The target was SdhE from Rhodobacterales, an assembly factor that helps attach the FAD cofactor to succinate dehydrogenase. The site was a mostly helical surface with a few adjoining loop residues, and the binder was a 116-residue nanobody. All structures and outcomes here came from a structural model, so they are plausible predictions that no experiment has checked.

Target sequence: MSEPREIRLKRLRLRAWHRGIKEMDLILGGWADRNLSDATDADLDAFEAVMAEADHDLYQWISGQAEAPSELSAMVDRIGADMRPTLGRGA

Starting nanobody: EVQLVESGGGLVQAGGSLGLSCSASGLTSSDYNMGWYRQAPGKQREFVARILSGGFTFYADTVKGRFTISRDNAKNTVYLQMNSLKPEDTAVYYCSSGLLLTDLYWGQGTLVTVSS

In silico complex, binder last:
Amino acid sequence: MSEPREIRLKRLRLRAWHRGIKEMDLILGGWADRNLSDATDADLDAFEAVMAEADHDLYQWISGQAEAPSELSAMVDRIGADMRPTLGRGA
Amino acid sequence: EVQLVESGGGLVQAGGSLGLSCSASGLTSSDYNMGWYRQAPGKQREFVARILSGGFTFYADTVKGRFTISRDNAKNTVYLQMNSLKPEDTAVYYCSSGLLLTDLYWGQGTLVTVSS
């Protein structure tokens, strides 16, 4: 293991909260706060891949205004669904 | 209660310009995004433009380069400047507002008619 899990979680959480667009901080940082501690390594890899994308693209995918790339769509859908009380799921 | 009131709709010739505004009252925070949708007769309501609280903007492909969304946060007002108008832009234009990923509030709409 090249990075201790505890260090990885802190790094990913910090990155999620420092996007530069307020809405993206809340969406990604909020997801990280609620979900990272229980995430599998595969989920962490998927979340990190999502965070590598531009915020303009991410907002459109997570909001459903555009379709995400197939390799990212599962995590994008989970992030959008986690906002369920404000968004409505799966629409 | 939250109210959104559109103004600026009317009749305009193709190639012309028209500015819409939408005044919001009753919003309890500055975190609301604001946007514009439109619905032509016999068609589904479609996305036109959105502006986030921090100023980032998004446009439908059909209006990019012709329409500009802007906001005045002090007045809780969003604007849509429409240039190079085409007959296919004829629609009722609706102002929207919401949090994060959701449109929670809608105006009554303002009619824009573009004649050829």
């Amino acid at each position: 293991m090249s990075e201790p899990r505890e260090i990885r979680l802190k790094r990913l959480r910090l990155r999620a909260w420092h996007r530069g667009i307020k809405e993206m901080d809340l969406i990604l940082g909020g997801w990280a706060d609620r979900n990272l501690s229980d995430a599998t390594d595969a989920d962490l890899d998927a979340f990190e891949a999502v965070m590598a994308e531009a915020d303009h693209d991410l907002y459109q995918w997570i909001s459903g205004q555009a379709e995400a790339p197939s390799e990212l769509s599962a995590m994008v859908d989970r992030i959008g669904a986690d906002m369920r009380p404000t968004l409505g799921r799966g629409a | 209660e939250v109210q959104l009131v559109e103004s600026g709709g009317g009749l305009v010739q193709a190639g012309g310009s028209l500015g819409l505004s939408c005044s919001a009252s009753g919003l309890t925070s500055s975190d609301y995004n604001m946007g514009w949708y439109r619905q032509a007769p016999g068609k589904q309501r479609e996305f036109v433009a959105r502006i986030l609280s921090g100023g980032f903007t998004f446009y439908a492909d059909t209006v990019k380069g012709r329409f500009t969304i802007s906001r005045d946060n002090a007045k809780n007002t969003v604007y849509l400047q429409m240039n190079s108008l085409k007959p296919e832009d004829t629609a009722v234009y609706y102002c929207s507002s919401g949090l994060l990923l959701t449109d929670l509030y809608w105006g009554q709409g303002t009619l824009v008619t573009v004649s050829s």

Residues are numbered sequentially along each chain, not by an antibody scheme. At the start, the binder's CDR1 reached target Lys22, its CDR2 lay across target Ile21, Glu23, His56, Tyr59 and Gln60, and its CDR3 met a hydrophobic patch including target Leu26, Ile27 and Met83. Each round edited the best design so far, called the reference.

The first round tried Arg50→Phe in CDR2, where the arginine packed against target Tyr59. The edit was predicted to be damaging. The model found no reliable placement for the binder, suggesting that a rigid ring could not replace the long, charged side chain.

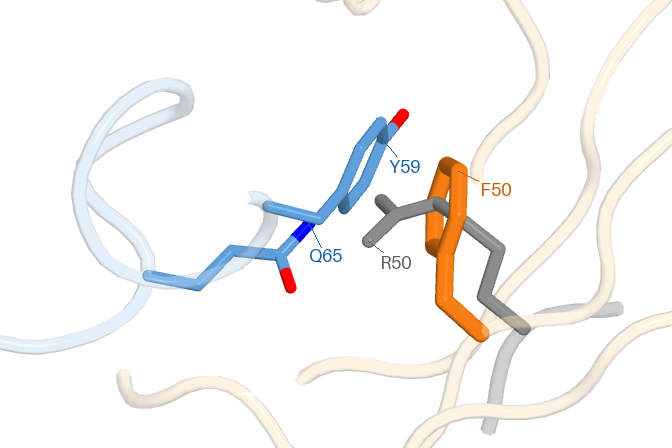
Arg50→Phe beside target Tyr59 and Gln65, with the old side chain gray, the new one orange and target residues blue. In every panel, a dashed line is a polar contact in that particular model; only those that persist from model to model count as bonds in the text.

Next came Leu100→Val in CDR3. The leucine touched target Glu23, Leu26 and Met83, and its backbone hydrogen-bonded to target Tyr59. This was predicted to be tolerated, with little change, and the reference stayed. Valine kept the hydrogen bond and traded target Glu23 for Ile27, so a smaller aliphatic group apparently sufficed.

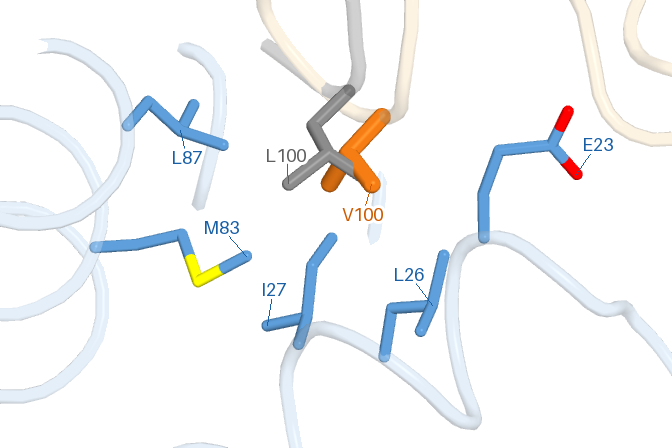
Leu100→Val with target Glu23, Leu26, Ile27, Met83 and Leu87.

Asn33→Val changed a CDR1 residue that only grazed target Tyr59. Predicted to be advantageous, it became the reference. Valine packed against target Glu23, probably because a nonpolar group suited the carbon stem of that side chain.

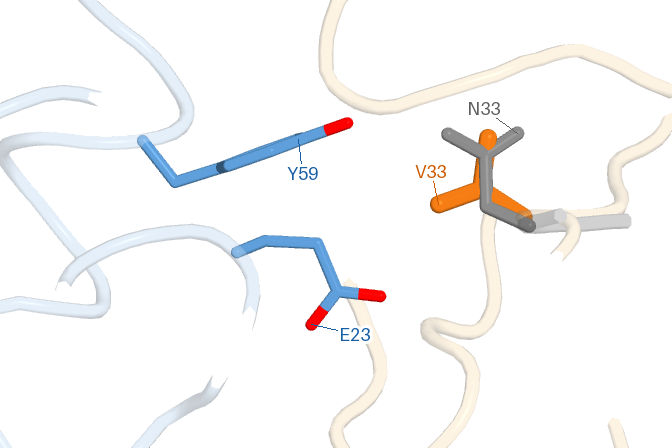
Asn33→Val with target Glu23 and Tyr59.

Leu100→Gln followed, with the leucine now resting on target Glu23 and Leu26 and still bonded to target Tyr59. The prediction was strongly damaging, and no dependable binding arrangement emerged. An amide is likely costly to bury against a hydrophobic patch.

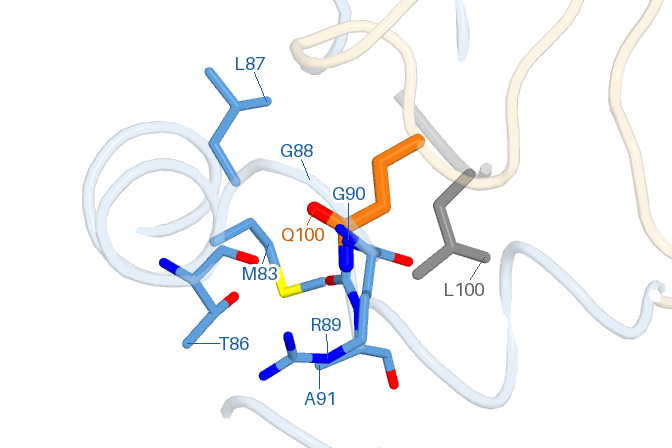
Leu100→Gln, superimposed on the earlier pose, with target Met83 and the stretch from Thr86 to Ala91.

Leu100→Phe replaced the same leucine, with the same partners, and was predicted to be damaging. The ring kept those contacts and added target Met83 and Leu87. The contacts did not explain the loss, although a bulky, flat group may have fitted less comfortably.

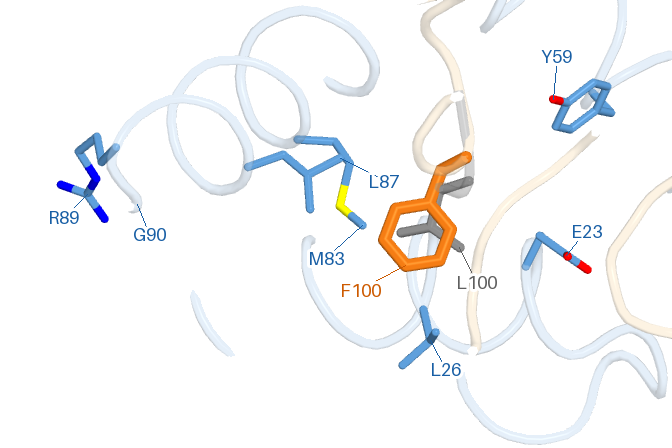
Leu100→Phe among target Glu23, Leu26, Tyr59, Met83 and Leu87.

In CDR2, Leu52→Val shortened a side chain that lay against target Glu23 and Tyr59. The model predicted a damaging effect and could not place the binder with confidence. Valine may have been too short to span both residues.

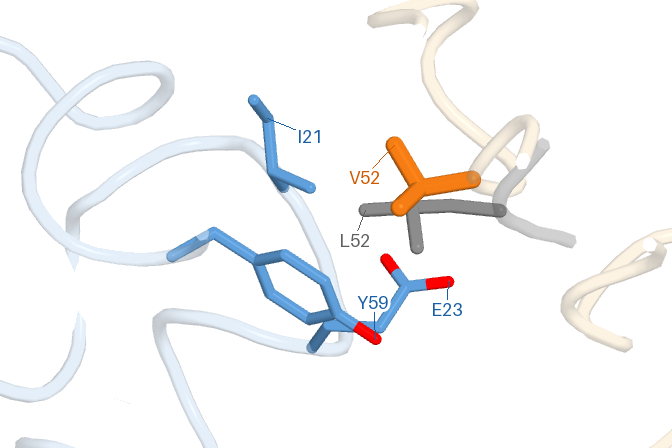
Leu52→Val with target Ile21, Glu23 and Tyr59.

Phe56→Met altered a CDR2 residue that, in this reference, packed on target Ile21. It was predicted to be strongly advantageous and was carried forward alongside Val33. Methionine touched both target Ile21 and His56, perhaps because its flexible chain could settle between them better than a ring.

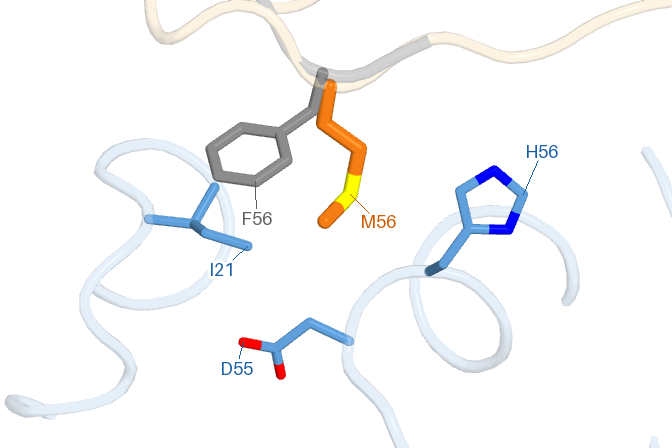
Phe56→Met with target Ile21, Asp55 and His56.

The next round made Leu100→Asn. The leucine now contacted target Glu23, Leu26 and Leu87, with its backbone still bonded to target Tyr59. This was predicted to be severely damaging. The binder adopted a different pose, with asparagine merely brushing target Leu26. As with glutamine, polarity was the likely problem.

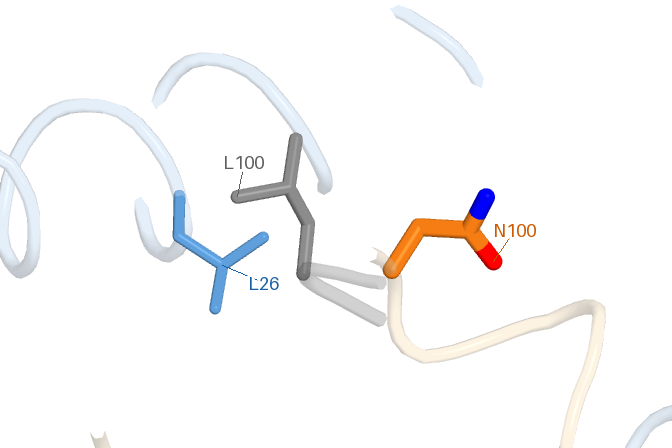
Leu100→Asn near target Leu26, with the old binder superimposed on the new pose.

Phe58→Leu removed a CDR2 ring that covered target His56, Tyr59 and Gln60. The predicted effect was damaging. Leucine lost target His56, binder Met56 exchanged target Ile21 for Tyr59, and binder Asp31 stopped packing on target Lys22. The broad aromatic face may have helped seat the loop.

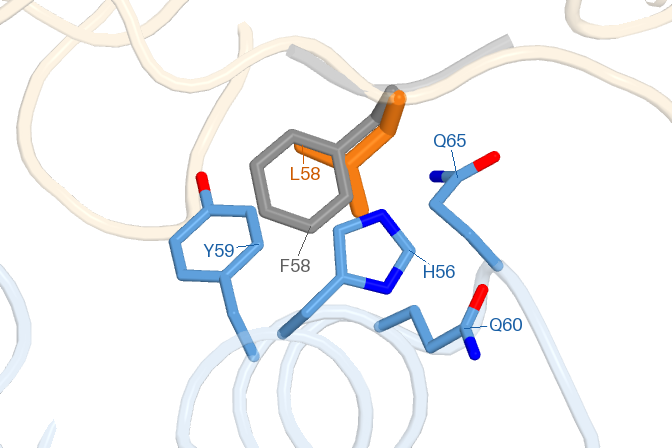
Phe58→Leu with target His56, Tyr59, Gln60 and Gln65.

Tyr105→Arg changed a CDR3 residue with no consistent target contact. It was predicted to be damaging. Arginine skimmed target Arg89, while binder Tyr32 gained packing on target Lys22 and Glu23 and binder Asp31 lost its packing on Lys22. Repulsion between the arginines was a possible cause.

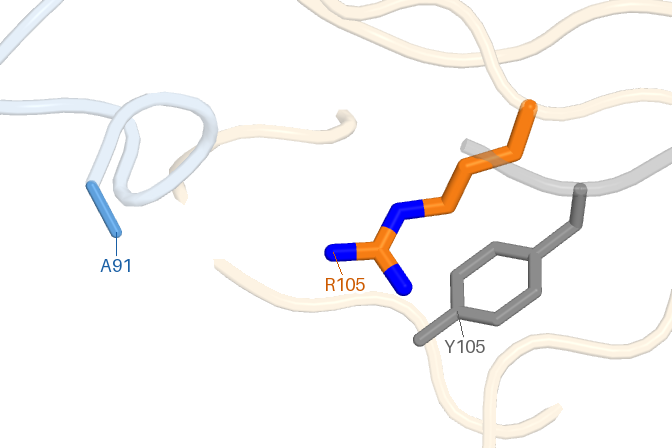
Tyr105→Arg with target Ala91.

Ser30→Glu involved a CDR1 residue in marginal contact with target Lys22. The edit was predicted to be tolerated, essentially neutral, and was not kept. Glutamate stayed just as peripheral and formed no salt bridge, which probably explained the lack of benefit.

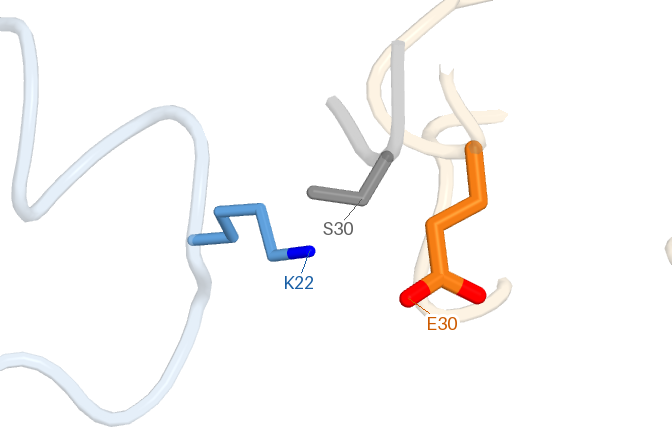
Ser30→Glu with target Lys22.

Arg50→Met returned to the arginine lying against target Tyr59. The outcome was predicted to be heavily damaging, with no trustworthy pose. Since neither a ring nor a flexible nonpolar chain had served, arginine's charged, hydrogen-bonding tip probably mattered.

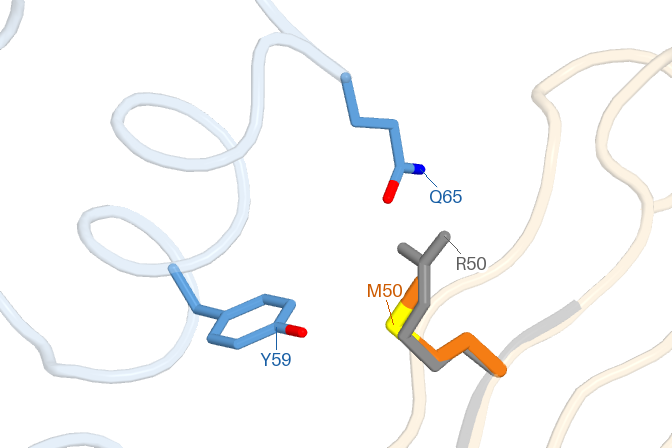
Arg50→Met, superimposed on the earlier pose, with target Tyr59 and Gln65.

Leu104→Glu replaced a CDR3 residue that lightly touched target Leu87. It was predicted to be advantageous and joined Val33 and Met56 in the reference. Glutamate made no lasting target contact, but binder Arg50 gained a hydrogen bond to target Gln65, while binder Leu101 lost target Ile27 and Ile62. The benefit seemed indirect, perhaps from a small shift in seating or from negative charge near target Arg84 and Arg89.

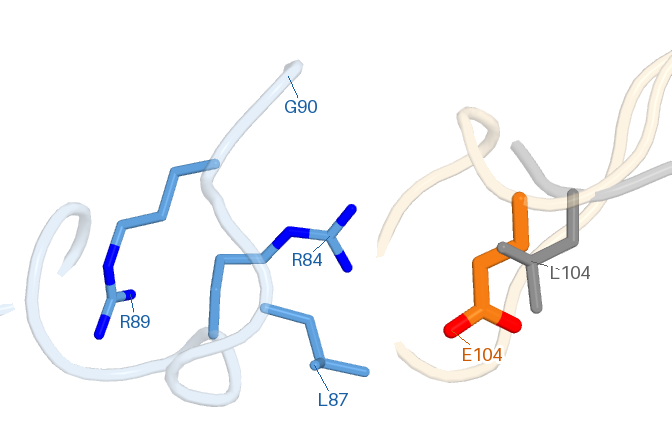
Leu104→Glu with target Arg84, Leu87, Arg89 and Gly90.

Tyr59→Trp concerned the binder's own Tyr59, in CDR2, whose backbone hydrogen-bonded to target Gln65. The prediction was severely damaging. The pose changed, the bond disappeared, and tryptophan only grazed target Ser63, Gly64 and Arg84. The larger ring may have been incompatible with the original seating.

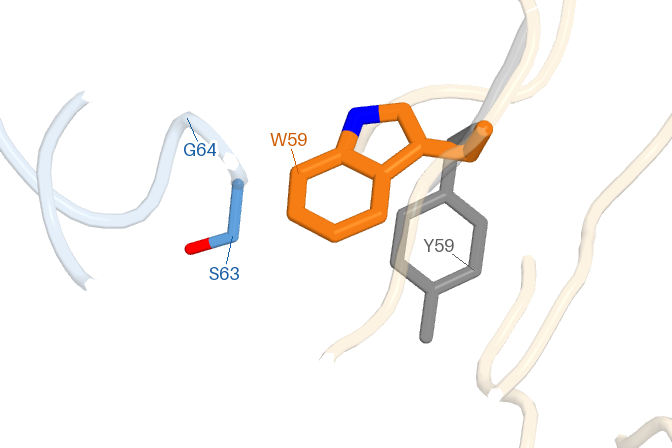
Binder Tyr59→Trp near target Ser63 and Gly64, with the old binder superimposed on the new pose.

In CDR1, Asp31→Tyr replaced a residue that now made a backbone hydrogen bond to target Lys22. This was predicted to be damaging. Tyrosine packed on the lysine without that bond, and losing a negative charge beside it probably also counted.

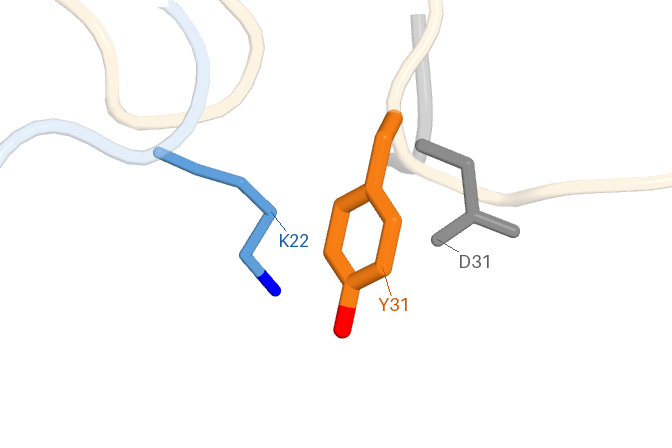
Asp31→Tyr with target Lys22.

Val33→Thr exchanged a methyl for a hydroxyl on the side chain packed against target Glu23. It was predicted to be strongly damaging. Threonine made only glancing contact with target Glu23 and Tyr59, and binder Arg50 lost its bond to target Gln65, although binder Leu101 regained target Ile27 and Ile62. Given the similar shapes, and the earlier gain over asparagine, nonpolar character seemed to be what mattered.

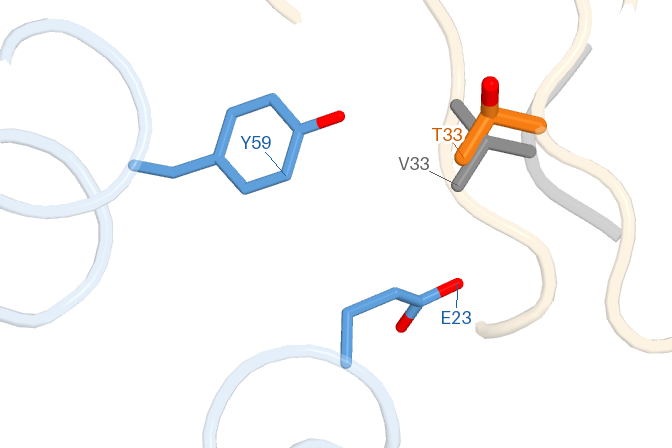
Val33→Thr with target Glu23 and Tyr59.

Leu100→Phe was then tried on the current reference, where leucine touched target Glu23, Leu26, Ile27 and Met83 and kept its backbone bond to target Tyr59. Once more it was predicted to be damaging. The ring lost target Glu23, and binder Arg50 lost its bond to target Gln65, while binder Leu101 gained target Arg84. The extra bulk may have nudged the binder out of position.

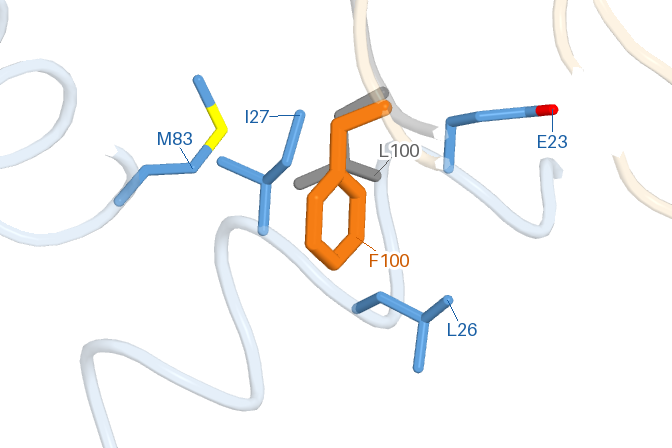
Leu100→Phe with target Glu23, Leu26, Ile27 and Met83.

Phe58→Ile revisited the ring over target His56, Tyr59 and Gln60, and the predicted effect was damaging. Isoleucine kept those partners, but binder Arg50 and Tyr59 both lost their hydrogen bonds to target Gln65. Binder Arg50 bonded instead to target Tyr59, which binder Met56 also reached, and target Ile27 passed from binder Leu100 to Leu101. As with leucine, removing the ring seemed to unsettle neighboring contacts.

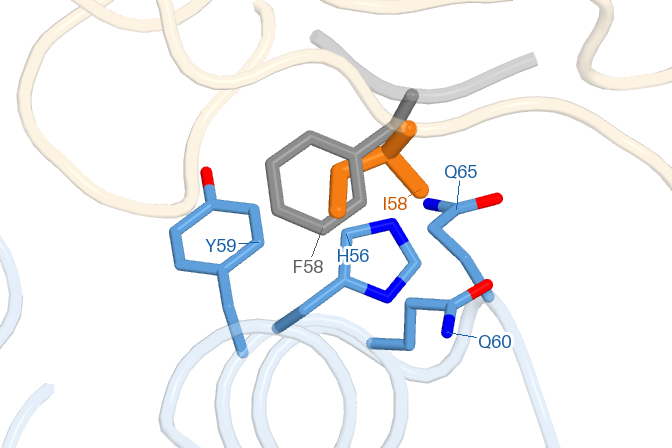
Phe58→Ile with target His56, Tyr59, Gln60 and Gln65.

The best design carried Asn33→Val, Phe56→Met and Leu104→Glu. Together these were predicted to be strongly advantageous over the start, and the interface was modelled with confidence.

Final nanobody: EVQLVESGGGLVQAGGSLGLSCSASGLTSSDYVMGWYRQAPGKQREFVARILSGGMTFYADTVKGRFTISRDNAKNTVYLQMNSLKPEDTAVYYCSSGLLLTDEYWGQGTLVTVSS

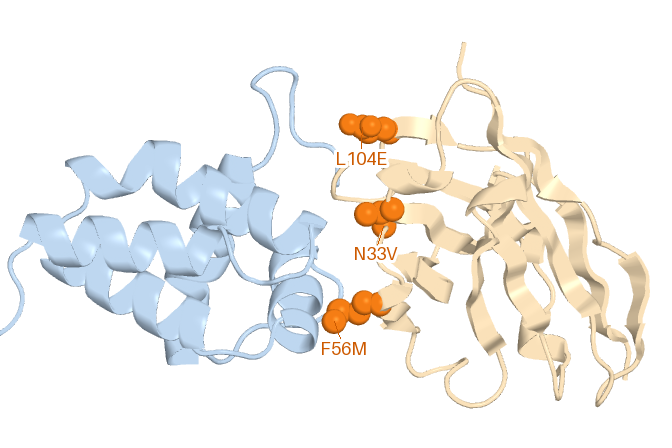
The final complex, with the target pale blue, the binder pale orange and side chains that differ from the start as orange spheres.

The predictions favored a binder that covered target Glu23 and Tyr59 closely. That meant nonpolar Val33 against Glu23, the reach of Leu52 across both, and Arg50 lying on Tyr59 while hydrogen-bonding to target Gln65. Flexible Met56 suited target Ile21 and His56, while aromatic Phe58 suited target His56, Tyr59 and Gln60. The target's Leu26, Ile27 and Met83 patch favored leucine or valine at binder position 100.

Hydrogen bonds from binder Asp31, Ser53, Thr57, Tyr59 and Leu100, mostly involving backbone, framed this core, and glutamate was preferred to leucine at peripheral position 104. The predictions argued against polar side chains at binder positions 33 and 100, nonpolar replacements for Arg50, a shorter residue at 52, losing the ring at 58, bulkier rings at 31, 59 and 100, and arginine at 105.